Researcher: The target is a helix-turn-helix protein from Solimicrobium silvestre.

Target sequence: MLSILNIRFMNIQKTISLIKSAGLTQSQIAKFVGCSAPNISDLANGVHGQVRPSSKVVDGLRKLLSEHGLQEILDP

Starting minibinder: MSLYARIDRRSRQLFPIGRRYGKRDPRVARALRRSFALLAELIQLEGTPEARRAERVVLRAMRELIRALRRVPLSGEDRRRVAENERRVAELL

Backbone model:
């Protein structure tokens, strides 16, 4: 079970930062993921603190990253 | 404004251009992929001492992307934007 000890979660704030650095707006990210622009803004700024995003958001971000040839940023 | 924030501003302007022209030019595509990979590394190192070295590495990768873009016929708007970002990247190096 050594692979379970290497489970790392997506760092949502840093991953959104990377996507924005690739030239997408928060509005474009929200539209692609299927959530509200305020929700993406809150995630980008870390407003929710310890709240984990839904699997819909995580899956949507992964698809967006793949479409642009980017890799997600993981928590340490 | 931090060097990271200045780098981020350059990438937001350059990367969409690199994406458009990289579809048909493999040198642009390679330079863009290198720049993305290094920027992701820099983002991961944010707030650490190692970030300073990574910032210069990203800037050099962006310079290579700009050099690749200058080899292709750009639209007037894209040419102007690339030229401005060339000046800004040179100032940061």
């Amino acid at each position: 079970m050594l692979s379970i000890l290497n489970i790392r979660f997506m760092n949502i704030q840093k991953t959104i930062s990377l996507i924005k650095s690739a030239g997408l707006t928060q509005s474009q990210i929200a539209k692609f993921v299927g959530c509200s622009a305020p929700n993406i803004s809150d995630l980008a700024n870390g407003v929710h603190g310890q709240v984990r995003p839904s699997s819909k958001v995580v899956d949507g971000l992964r698809k967006l990253l793949s479409e642009h040839g980017l890799q997600e940023i993981l928590d340490p | 404004m931090s060097l990271y924030a200045r780098i981020d501003r350059r990438s937001r302007q350059l990367f969409p251009i690199g994406r458009r022209y990289g579809k048909r030019d493999p040198r642009v595509a390679r330079a863009l992929r290198r720049s993305f990979a290094l920027l992701a590394e820099l983002i991961q190192l944010e707030g650490t001492p190692e970030a300073r070295r990574a910032e210069r590495v990203v800037l050099r990768a962006m310079r290579e992307l700009i050099r690749a873009l200058r080899r292709v016929p750009l639209s007037g708007e894209d040419r102007r934007r690339v030229a401005e970002n060339e000046r800004r990247v040179a100032e940061l190096l």

Modeller: All structures and binding effects here are computed predictions, not laboratory measurements.

Researcher: The first trial is R19E. The binder's Arg19 hydrogen-bonds to the backbone of target Ala22 and rests against His68. Would the mutation be worth keeping?

Modeller: No, predicted binding declines, with no reliable docking. A negative charge may be unwelcome near the target's Glu67. The starting design remains the baseline.

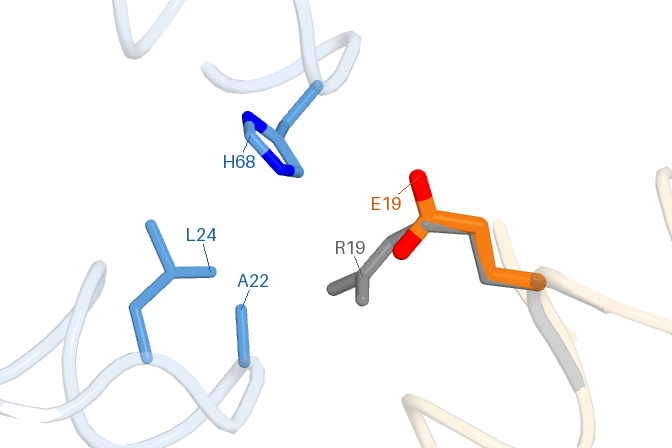
R19E overlaid on the earlier pose near target Ala22, Leu24 and His68, with the old side chain gray, the new one orange and target residues blue. Only one of the repeated predictions is pictured each time, with dashes for its possible hydrogen bonds; the text goes by what most predictions agree on, which may be fewer bonds.

Researcher: In F15R+Q44E, the binder's Phe15 starts against target Ala22, and its Gln44 against target Ile73. Tell me whether the pair affects binding.

Modeller: It seems to: modelled binding weakens, and the pose becomes uncertain. Both mutations bring charge to nonpolar contacts, so either could be responsible.

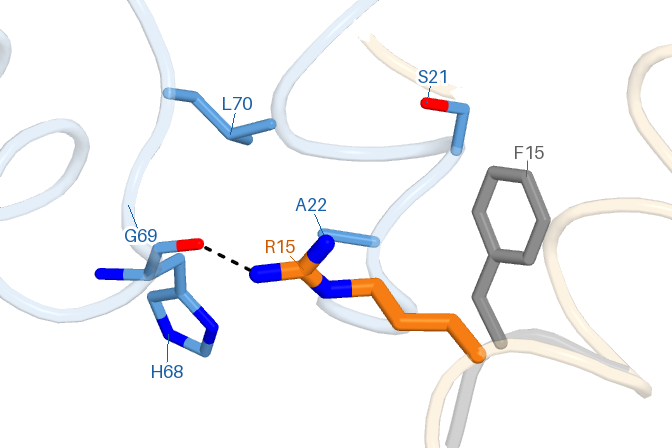
F15R with target Ala22, His68 and Leu70.

Researcher: The binder's Phe36 touches target Ala22 and Leu70, while its Ile43 meets target Lys14, Leu18 and Ile73. Is binding diminished in F36I+I43D?

Modeller: Yes, it is predicted to be, and no dependable pose emerges. Burying aspartate is probably costly, but losing the aromatic ring could also matter.

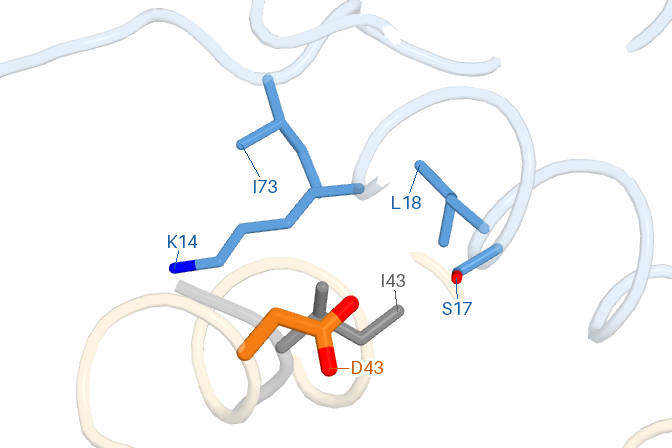
I43D overlaid on the earlier pose, with target Lys14, Leu18 and Ile73.

Researcher: The binder's Pro16 lies against target Gly23. Would P16L be worth adopting?

Modeller: No, computed binding declines, without a convincing docking. Proline's compact ring, or the way it shapes the first helix, may suit this close approach.

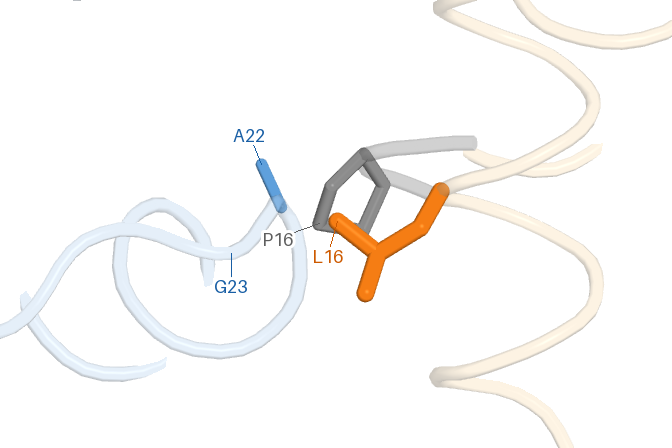
P16L with target Ala22 and Gly23.

Researcher: L39H replaces a binder leucine that touches target Leu18. Does that affect binding?

Modeller: It seems to: predicted binding improves. His39 presses against target Ser21 and hydrogen-bonds to it, which leucine's side chain cannot do, and that plausibly explains the gain. The binder's Ile43 also reaches target Ser17, though its Ser11 loses a bond to the target's Ser21 backbone. This becomes the baseline.

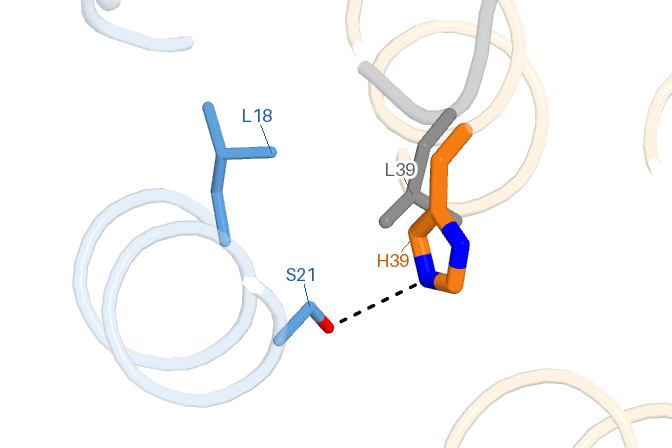
L39H with target Leu18 and Ser21.

Researcher: In this baseline, the binder's Arg19 still bonds to the backbone of target Ala22. Is binding diminished with R19L?

Modeller: No, the prediction is about the same, so the baseline stands. Leu19 leans on target His68, and the binder's Ala40 picks up target Ile73. Packing may offset the lost bond, which suggests glutamate's problem was its charge.

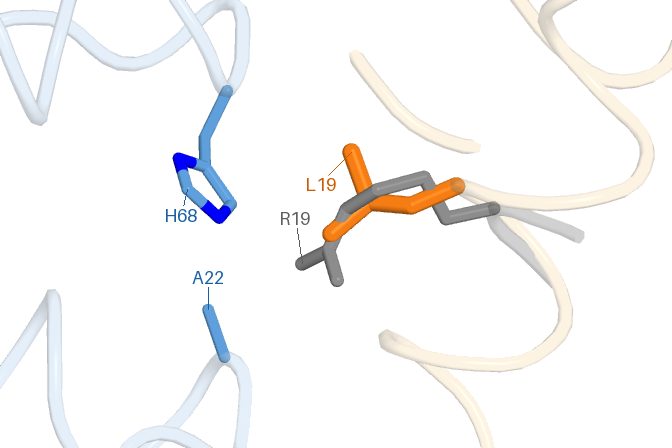
R19L with target Ala22 and His68.

Researcher: The binder's Ile43 now sits among target Lys14, Ser17, Leu18 and Ile73. Would I43Y be worth keeping?

Modeller: No, modelled binding falls steeply, with no trustworthy pose. Tyrosine's ring is probably too bulky for that space.

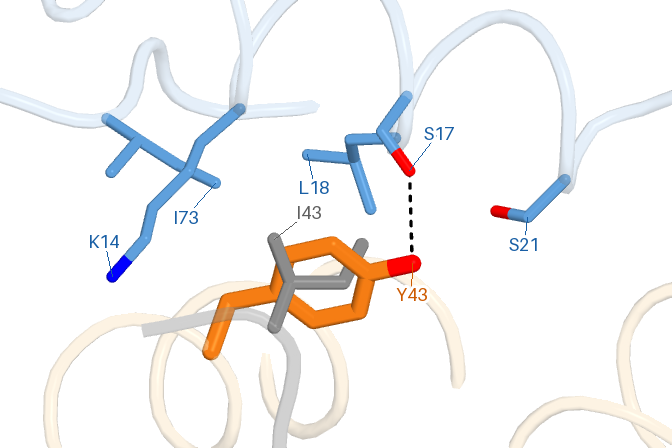
I43Y with target Lys14, Ser17, Leu18 and Ile73.

Researcher: I43T puts a smaller, similarly branched side chain among those four target residues. Tell me whether it affects binding.

Modeller: It seems to: predicted binding weakens greatly, and the docking is unresolved. Threonine likely underfills the space and brings a hydroxyl against nonpolar surface.

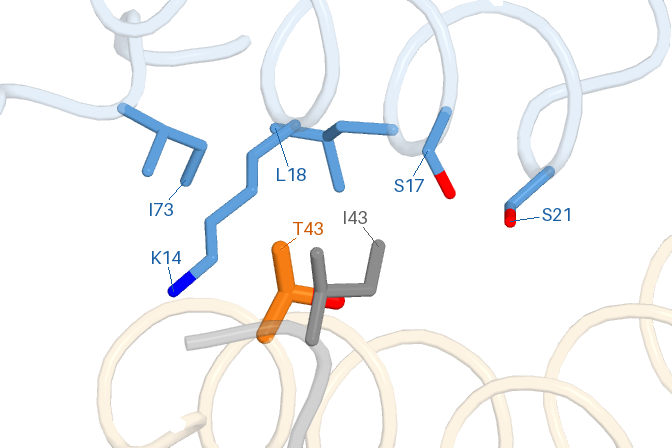
I43T with target Lys14, Ser17, Leu18 and Ile73.

Researcher: I43M keeps that same contact hydrophobic, with a similar volume. Is binding diminished?

Modeller: Yes, sharply in the predictions, again without a settled pose. Methionine is unbranched and flexible, so the site appears to need isoleucine's shape as well as its hydrophobicity.

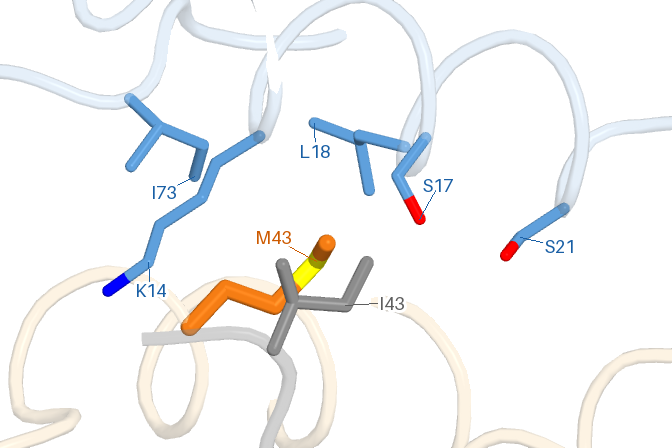
I43M with target Lys14, Ser17, Leu18 and Ile73.

Researcher: R12H+I43K changes that isoleucine and the binder's Arg12, which touches target Lys20 and Ser21 and shares a backbone-to-backbone hydrogen bond with the latter. Would the pair be worth adopting?

Modeller: No, computed binding declines severely, and the binder has no clear placement. Lysine would put a positive charge near target Lys14, in a largely nonpolar spot. That could suffice, so the histidine's effect is unknown.

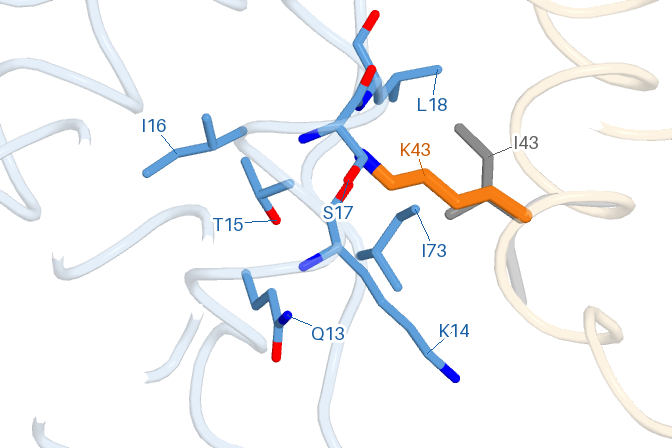
I43K overlaid on the earlier pose, with target Lys14, Ser17, Leu18 and Ile73.

Researcher: The binder's Tyr4 has no consistent contact with the target. Does Y4R affect binding?

Modeller: It seems to: predicted binding improves greatly, making this the baseline. Arg4 only grazes target Ser17. The binder's Arg12 gains contact with target Gly23, and its Arg19 moves its hydrogen bond from the target backbone at Ala22 to that at Glu67. The first helix may settle differently, but these contacts don't readily explain so large a gain.

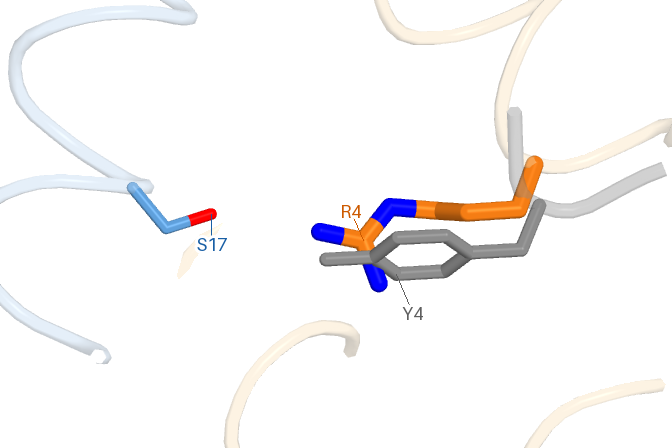
Y4R with target Ser17.

Researcher: The binder's Ser11 rests on target Ser21, and its Ile43 retains the same four partners. Is binding diminished in S11H+I43Q?

Modeller: Yes, heavily in the model, with no credible docking. Polar, unbranched glutamine probably fits poorly in isoleucine's place. Histidine might also crowd target Ser21, but the effects can't be separated.

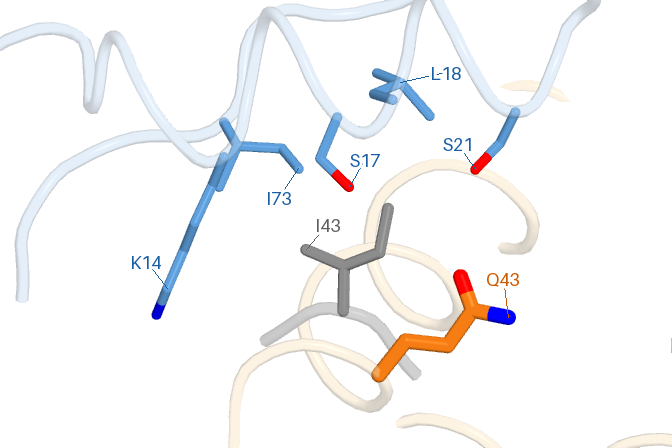
I43Q with target Lys14, Ser17, Leu18 and Ile73.

Researcher: In the baseline, the binder's Asp8 makes no lasting target contact, and its Phe15 lies on target Ala22. Would D8E+F15Y be worth keeping?

Modeller: Yes, predicted binding improves substantially, and this becomes the baseline. Glu8 hydrogen-bonds to target Ser21, perhaps through its longer reach, while Tyr15 keeps a ring on target Ala22. The binder's His39 regains its bond to that serine, and its Phe36 trades target Ala22 for Gly69. The added bonds may help, though neither mutation can be credited alone.

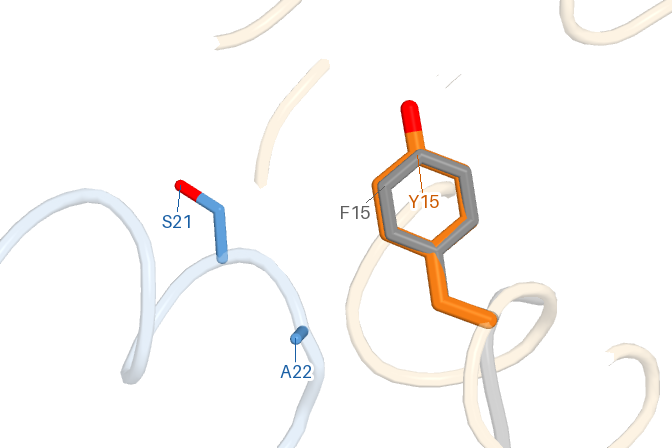
F15Y with target Ser21 and Ala22.

Researcher: The binder's Tyr15 and Pro16 now both touch target Ala22. Tell me whether Y15I+P16G affects binding.

Modeller: It seems to: modelled binding weakens drastically, leaving the pose in doubt. Isoleucine lacks the flat aromatic face, and glycine removes packing while loosening the backbone. Either might undo this contact.

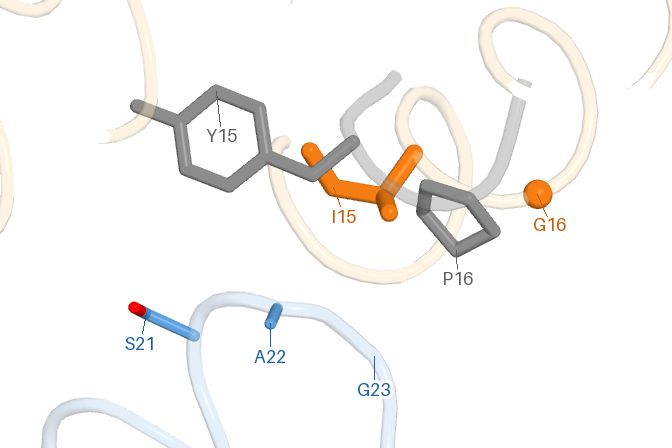
Y15I+P16G with target Ser21, Ala22 and Gly23.

Researcher: P16I changes only the proline against target Ala22. Is binding diminished?

Modeller: Yes, the predicted loss is large. Ile16 touches target Gly23 instead, and the binder's Arg19 shifts its bond from the target's Glu67 backbone back to Ala22. As with leucine, a bulkier residue lacking proline's ring may seat the helix less well.

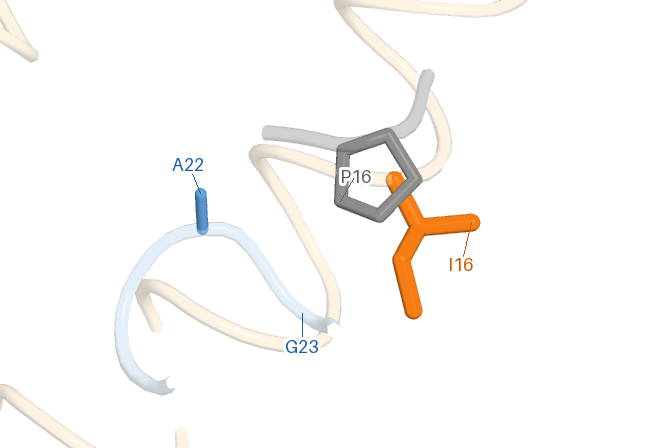
P16I with target Ala22 and Gly23.

Researcher: P16N+F36E changes that proline on target Ala22 and the binder's Phe36, which covers target Gly69 and Leu70. Would it be worth adopting?

Modeller: No, computed binding declines markedly, with no reliable pose. Losing proline may be enough, and glutamate is probably a poor partner for the target's leucine.

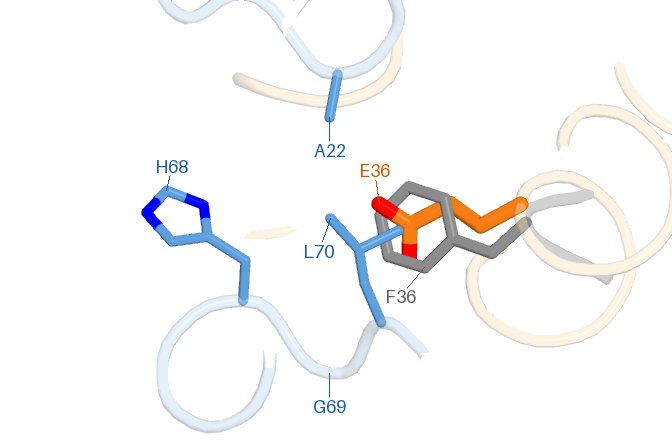
F36E overlaid on the earlier pose, with target Gly69 and Leu70.

Researcher: Which design is best overall?

Modeller: The one carrying Y4R+D8E+F15Y+L39H. It is predicted to bind far better than the start, with a confidently modelled interface.

Final sequence: MSLRARIERRSRQLYPIGRRYGKRDPRVARALRRSFALHAELIQLEGTPEARRAERVVLRAMRELIRALRRVPLSGEDRRRVAENERRVAELL

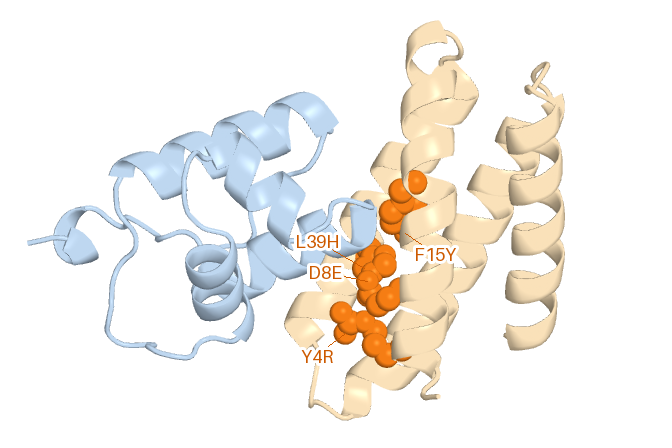
The final complex, with the target pale blue, the binder pale orange and side chains that differ from the start as orange spheres.

Researcher: What does this target want from a binder?

Modeller: The predictions favor closely fitted nonpolar contacts beside a cluster of hydrogen bonds. On the binder's second helix, they favor Ile43 against target Lys14, Ser17, Leu18 and Ile73, since larger, smaller and more flexible replacements all fare far worse. The binder's Ala40 and Gln44 also meet target Ile73, and its Phe36 covers target Gly69 and Leu70.

Target Ser21 is the polar hub. It bonds through its side chain or backbone with the binder's Glu8, Ser11, Arg12 and His39, so well-placed hydrogen-bonding groups are favored there.

On the binder's first helix, the predictions favor proline at 16 and an aromatic ring at 15, both against target Ala22, though positions 15 and 36 are only varied in pairs. Arginine is favored over tyrosine at 4, for unclear reasons, and position 19 accepts arginine or leucine. They argue against glutamate at 19, replacing Pro16 or Ile43 and, more tentatively, adding charge to the nonpolar contacts.